Scientist: How does an antibody grip a mostly helical surface where leucines and alanines lie among charged and polar side chains? That is the problem posed by this STAS domain-containing protein from Jatrophihabitans.

The target sequence: MAASAPHEHRPAEAVPFVGVEVATLSADHLRASLRVTGTVLPSSAPMLTSVLRTHLASGRRYLRVDLAAASVTDPEVIQTLVAARRSVSALGGMLVFDNAGPRVVDAIRRATLYVRADQLTSAS

The starting Fv: VH: EVQLVESGGGLVQPGGSLRLSCAASGFTLSNYLIHWVRQAPGKGLEWVASISTIGGNTYYADSVKGRFTISADTSKNTAYLQMNSLRAEDTAVYYCAREPLLNLGGEFDYWGQGTLVTVSS VL: DIQMTQSPSSLSASVGDRVTITCRASQSIGKFLAWYQQKPGKAPKLLIYSASTLQSGVPSRFSGSRSGTDFTLTISSLQPEDFATYYCQQYVLDDVATFGQGTKVEIK

A model of the two together, with the target as the first chain:
Amino acid sequence: MAASAPHEHRPAEAVPFVGVEVATLSADHLRASLRVTGTVLPSSAPMLTSVLRTHLASGRRYLRVDLAAASVTDPEVIQTLVAARRSVSALGGMLVFDNAGPRVVDAIRRATLYVRADQLTSAS
Amino acid sequence: EVQLVESGGGLVQPGGSLRLSCAASGFTLSNYLIHWVRQAPGKGLEWVASISTIGGNTYYADSVKGRFTISADTSKNTAYLQMNSLRAEDTAVYYCAREPLLNLGGEFDYWGQGTLVTVSS
Amino acid sequence: DIQMTQSPSSLSASVGDRVTITCRASQSIGKFLAWYQQKPGKAPKLLIYSASTLQSGVPSRFSGSRSGTDFTLTISSLQPEDFATYYCQQYVLDDVATFGQGTKVEIK
């Protein structure tokens, strides 16, 4: 279900409705696999980036994100994913989006044209 | 405390070379992108080059490609900008700045004080 | 490439005035915009990132907002130490980081 009204889930700040779920499927000291479920919008993209930041803070550098159960078409969300991939690559790691739709794939391809080729040889 | 200190600026003739240093303290380079940004007298900020030490990523503005080389030495916690074939339009204060990579944000949260490069005949 | 058009180029204001500076991106950059303050002879200082998030230690009279590709820095009550040049910067892609040309805020 995409959208619902905000409801009372009261941490330190007002919590907007989030129709997105991000689950860690597996993790070890260096790698994590995640799954995203739902339609990712600019308001819910922080759910994903927060989980990514937590794994990076734990020292993980090889992150896989399965988008098979997600919808990622909003240009601002896609820009967020591309920026995250850039930062993980700059950390010496790799961020891969499995089952990504054509807009995400195209955006990564365009960004890759501006990155040195040797940065891509550790893919897969 | 976080500090970035640039050095190596000076007066050089057109066609000459200089190497700038950006010494970091209070953090290690490995979790940051290091940027060089320049500011010509009375002008705005212009990004020049960036490096990540572990990823090995380097990026250059079109105006300096082929002439400038960015590098880093993690054992000295220092980034460098080798500037060759200098031109009058390269005259500027050169700042280094850091971008925290773990935040996935991209902003430059700390800057050095800058070093002046003057390219004059 | 993404162009950042900043306006005005300069303005004159008095202590206590509300000051508004605008930055327009040539295409969508989401919230990936930062504001910097630079005083004469000094390095730029980060004020705001992610369009509206205040950097630690920055006074609350500074605020940022976004409407589409238009971004605004507001100083609600100008103080003597706020006379400076302000730059916006986009950082959305692997592209070259791009700064606006700057807005100089001067004493009226």

Colleague: It has to cover the nonpolar parts without stranding polar groups away from water. All structures and binding outcomes here are predictions, with no measured affinities behind them. Numbering is sequential along each chain; antibody residues carry VH or VL, and the rest are the target's.

Scientist: What happens with VH Ser30 to Asn and VH Asn57 to Leu? The serine grazes Leu91, and the asparagine hydrogen-bonds to Gln119.

Colleague: This mutant is a better predicted binder and becomes the working design. VH Asn30 still only grazes Leu91, while VH Leu57 lies against Ser89, Ala90 and Gln119. The broader packing may outweigh the lost hydrogen bond, though neither replacement appears alone.

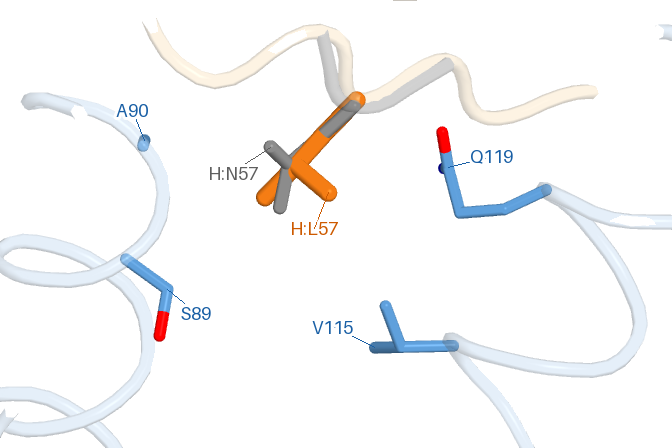
VH Asn57 to Leu near target Ser89, Ala90 and Gln119, with the old side chain gray, the new one orange and target residues blue. These views use one predicted model apiece and draw its polar contacts as dashes; some don't hold up in repeat predictions, and the text doesn't count them.

Scientist: Take VH Ile54 to Leu, VH Tyr59 to Glu, VH Leu102 to Phe and VH Leu104 to Phe. The isoleucine touches Leu91, and the tyrosine skims Arg86, Val115 and Asp118. VH Leu102 meets Leu56 and Leu91; VH Leu104 meets Leu52, Arg53, Leu56 and Ala84.

Colleague: It is predicted to bind more weakly. VH Leu54 and VH Phe102 keep the same partners, VH Glu59 forms a salt bridge with Arg116, and VH Phe104 adds Thr49 and Ser87. VH Asn31 loses Leu91, so perhaps the rings shift the fit.

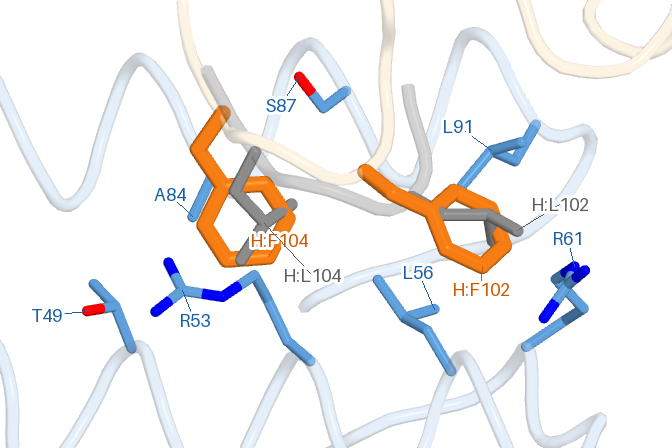
VH Leu102 and VH Leu104, each to Phe, near target Arg53, Leu56 and Leu91.

Scientist: And VH Leu57 to Val with VL Val96 to Pro? The leucine covers Ser89, Ala90 and Gln119; the valine has no lasting contact.

Colleague: That gives a poorer predicted binder. VH Val57 merely brushes Ala117, probably lacking leucine's reach. VL Pro96 makes no lasting contact either, but could alter its loop.

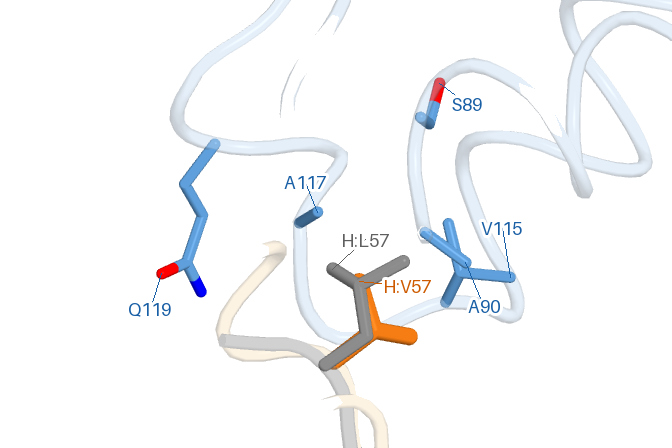
VH Leu57 to Val near target Ser89, Ala90, Ala117 and Gln119.

Scientist: What about VH Gly55 to Ser, VH Leu57 to Ile, VL Lys31 to Leu and VL Val92 to Ile? The glycine shares a backbone hydrogen bond with Ala90, and the leucine has those same three partners. The lysine grazes Glu76, and the valine touches Gln79.

Colleague: The mutant is predicted to bind worse. VH Ser55 still bonds to Ala90 and VL Ile92 keeps Gln79, but VH Ile57 retains only Ser89. VL Leu31 has no steady partner, and VL Leu93 loses Ala83. Branching close to the backbone may suit VH 57 poorly.

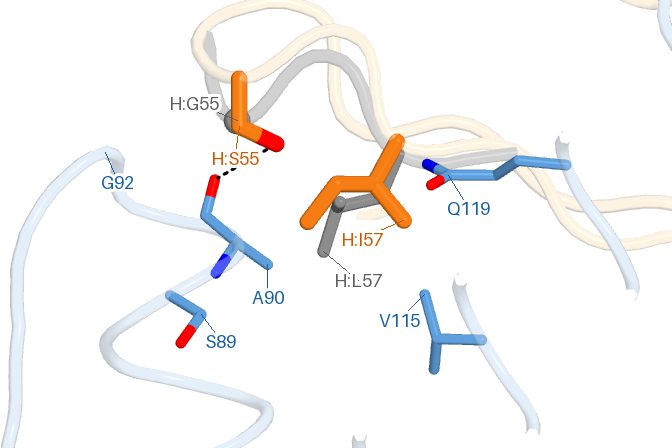
VH Leu57 to Ile and VH Gly55 to Ser near target Ser89, Ala90 and Gln119.

Scientist: Consider VL Lys31 to Tyr, VL Leu93 to Asn, VL Asp94 to Leu and VL Asp95 to Pro. The lysine skims Glu76, and the leucine rests on Val82, Ala83 and Arg86. VL Asp94 pairs with Arg110, while VL Asp95 has no steady partner.

Colleague: This one is predicted to bind more tightly, and takes over as the working design. VL Leu94 packs against Arg86 and hydrogen-bonds to it through its backbone. VL Asn93 and VL Pro95 brush that arginine, VL Tyr31 holds nothing steadily, and VH Leu57 loses Ala90. Proline may stiffen the loop usefully, but the credit belongs to the set.

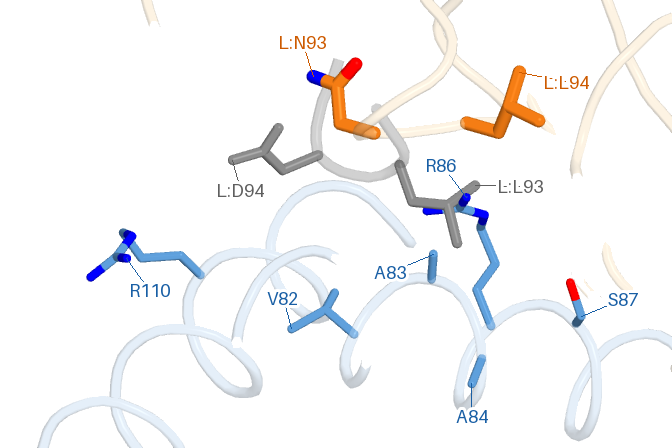
VL Leu93 to Asn and VL Asp94 to Leu near target Ala83, Arg86 and Arg110.

Scientist: How about VH Asn31 to Thr, VH Tyr59 to Leu, VH Leu104 to Phe and VL Leu94 to Ala? In order, the old residues touch Leu91, Val115, the patch around Leu56, and Arg86.

Colleague: Predicted binding is worse. VH Thr31 and VL Ala94 preserve their contacts, VH Leu59 moves to Asp118, and VH Phe104 again adds Thr49 and Ser87. Both mutants with that ring lose ground, hinting that leucine fits better without isolating the cause.

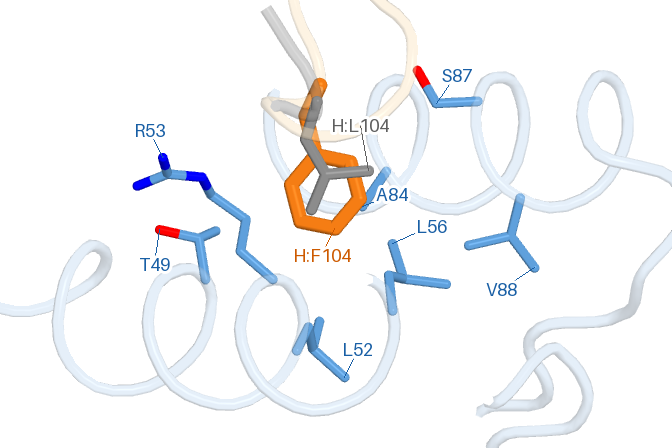
VH Leu104 to Phe near target Thr49, Leu52, Arg53, Leu56, Ala84 and Ser87.

Scientist: Suppose we take VH Gly55 to Arg and VL Phe32 to Leu. The glycine bonds to Ala90's backbone, and the ring lies on Thr80 and Ala83.

Colleague: We get a poorer predicted binder. VH Arg55 hydrogen-bonds to Ser89 and packs against it and Ala90, but the backbone bond to Ala90 goes. VL Leu32 only skims Gln79 and Ala83, probably covering the helix less well than a flat ring.

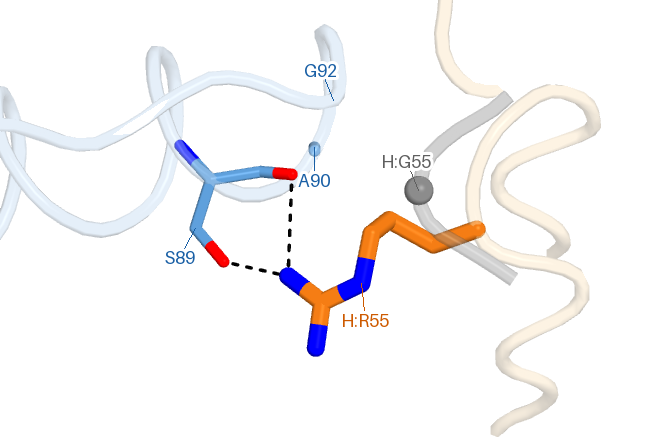
VH Gly55 to Arg near target Ser89, Ala90 and Gly92.

Scientist: What of VH Asn31 to Trp and VH Asn103 to Gly? The first sits against Leu91, and the second grazes Arg53.

Colleague: The mutant is predicted to bind far more weakly, with no reliable bound structure. Tryptophan might crowd Leu91, or glycine might loosen CDR-H3, but there are no contacts to decide by.

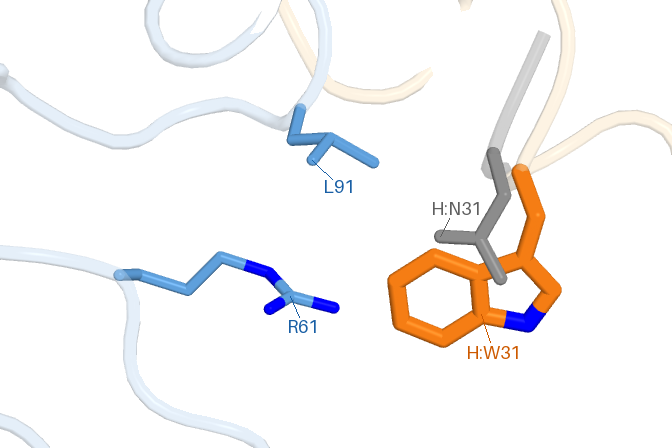
VH Asn31 to Trp near target Arg61 and Leu91.

Scientist: And VH Leu57 to Phe with VL Ile29 to Leu? In the working design that leucine has no steady contact, and the isoleucine brushes Gln79.

Colleague: Together they are predicted to bind worse. VH Phe57 reaches Ser89, Ala90 and Gln119, and VL Leu29 still brushes Gln79. These contacts don't explain the decline.

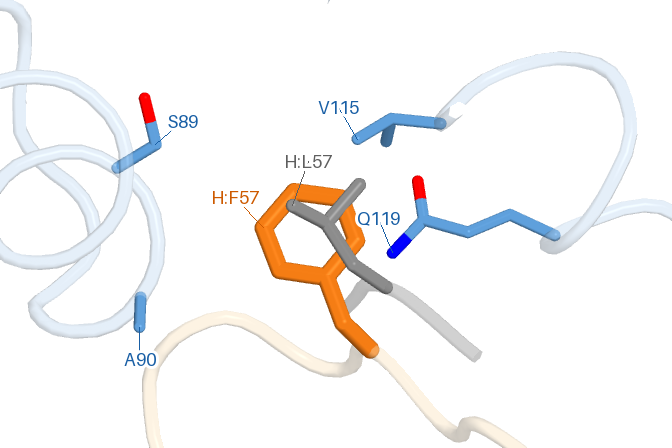
VH Leu57 to Phe near target Ser89, Ala90 and Gln119.

Scientist: Take VH Leu33 to Met, VH Ser52 to Trp, VH Ile54 to Ser and VL Leu94 to Asp. VH Leu33 grazes Ala90, and the serine hydrogen-bonds to Ala90's backbone. The isoleucine touches Leu91, and VL Leu94 holds Arg86.

Colleague: It is a far poorer predicted binder, and no dependable pose emerges. Tryptophan is a plausible culprit, since it removes a bonding hydroxyl and adds bulk at a close contact, but the others could contribute.

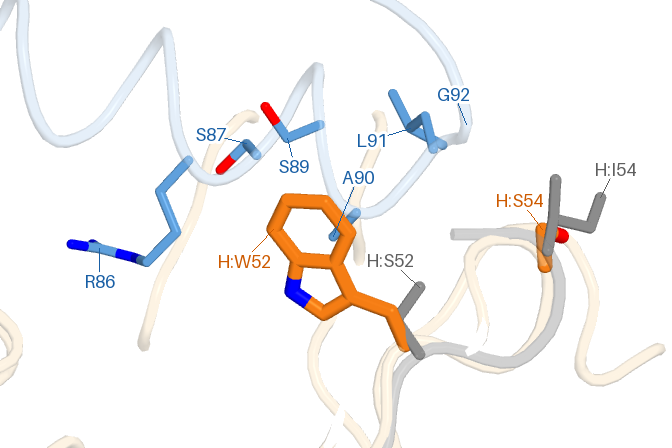
VH Ser52 to Trp and VH Ile54 to Ser, laid onto the earlier design's pose near target Ala90 and Leu91.

Scientist: What about VH Gly55 to Ala and VH Tyr59 to Phe, which currently meet Ala90's backbone and Val115, respectively?

Colleague: Predicted binding is about unchanged, so the working design stays. VH Ala55 packs against Ala90 without the hydrogen bond, and VH Phe59 shifts to Asp118. Both may be tolerated, or their effects may cancel.

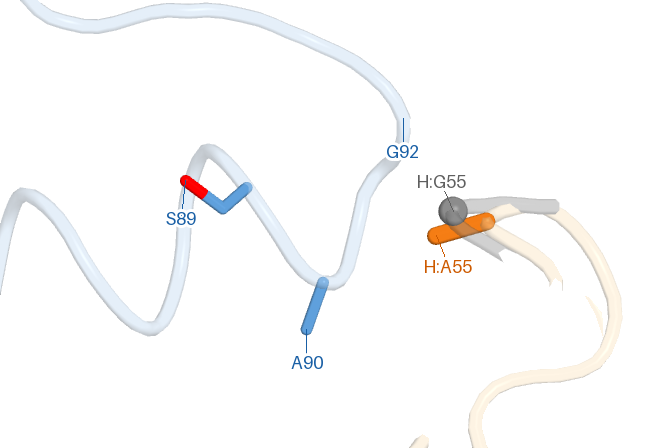
VH Gly55 to Ala near target Ser89, Ala90 and Gly92.

Scientist: Consider VH Ile54 to Met, VH Leu102 to Trp, VL Phe32 to Gln and VL Val92 to Leu. The VH residues share Leu91, with the leucine also on Leu56. The ring covers Thr80 and Ala83, and the valine touches Gln79.

Colleague: This mutant is predicted to bind far worse, and its placement on the target is uncertain. Tryptophan may be too large beside the two target leucines, while glutamine gives up aromatic packing.

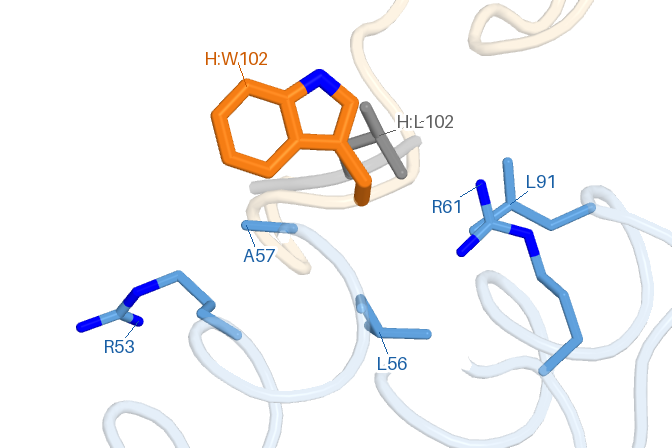
VH Leu102 to Trp near target Arg53, Leu56 and Leu91.

Scientist: And VH Ile54 to Ser with VL Leu94 to Glu? The isoleucine rests on Leu91, and the leucine packs and bonds with Arg86.

Colleague: The pair makes a better predicted binder, which becomes the working design. VH Ser54 still touches Leu91, and VL Glu94 lies against Tyr114. VH Leu57 regains Ala90, and VL Asn93 packs against Arg86, so the loops may settle more comfortably. Evidently serine at VH 54 need not cause the collapse seen earlier.

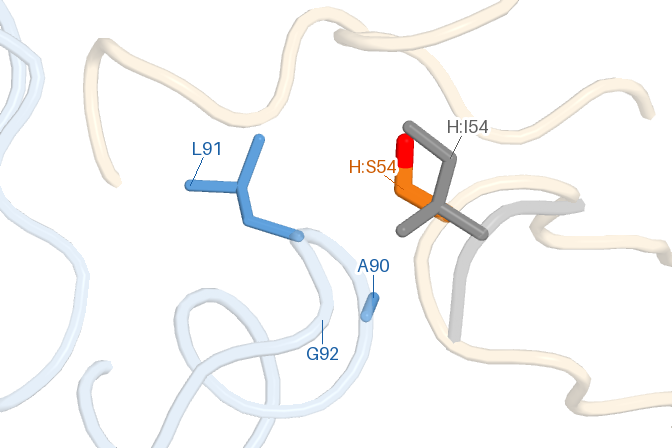
VH Ile54 to Ser near target Ala90, Leu91 and Gly92.

Scientist: What happens with VH Gly55 to Ala and VH Leu102 to Asp? The glycine bonds to Ala90, and the leucine spans Leu56 and Leu91.

Colleague: It is predicted to bind far more weakly. VH Ala55 packs against Ala90, VH Asp102 only skims Arg53, Leu56 and Leu91, and VH Leu57 loses Ser89 and Ala90. The alanine seemed tolerable before, so the likelier cause is a charge placed against nonpolar surface.

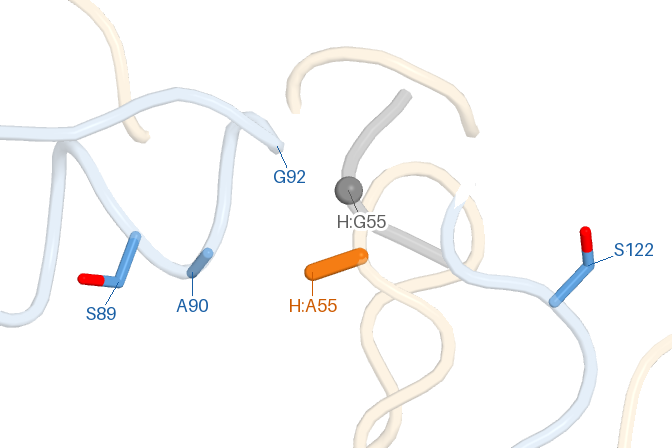
VH Gly55 to Ala near target Ser89, Ala90 and Gly92.

Scientist: Which design comes out best overall?

Colleague: The one carrying VH Asn30, Ser54 and Leu57 with VL Tyr31, Asn93, Glu94 and Pro95. It is predicted to bind far better than the start, with a confidently modelled interface.

Its sequence: VH: EVQLVESGGGLVQPGGSLRLSCAASGFTLNNYLIHWVRQAPGKGLEWVASISTSGGLTYYADSVKGRFTISADTSKNTAYLQMNSLRAEDTAVYYCAREPLLNLGGEFDYWGQGTLVTVSS VL: DIQMTQSPSSLSASVGDRVTITCRASQSIGYFLAWYQQKPGKAPKLLIYSASTLQSGVPSRFSGSRSGTDFTLTISSLQPEDFATYYCQQYVNEPVATFGQGTKVEIK

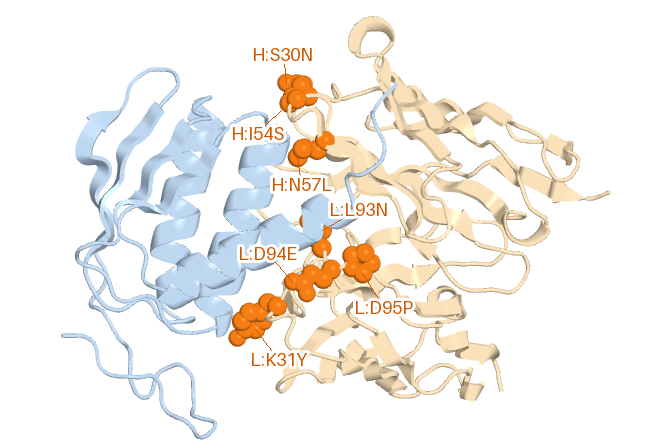
The whole final complex, with the target pale blue, the antibody pale orange and side chains that differ from the start as orange spheres.

Scientist: So what does this target want from a binder?

Colleague: The predictions favor leucines at VH 101, 102 and 104, covering the patch formed by Leu56, Ala84, Ala90 and Leu91. Around Ala90 and Leu91 they favor small residues, namely VH Ser52, Ser54 and Gly55, with VH Leu57 alongside. VL Phe32 supplies a ring over Gln79, Thr80 and Ala83, while polar VL Asn93 and VL Glu94 meet Arg86 and Tyr114. Framework salt bridges join VL Arg66 to Glu76 and VH Lys65 to Asp118.

They argue against charge at VH 102, aromatic bulk at VH 31, 52, 102 or 104, and giving up the ring at VL 32, though each warning comes from combined replacements. Extra contacts alone do not ensure tighter predicted binding.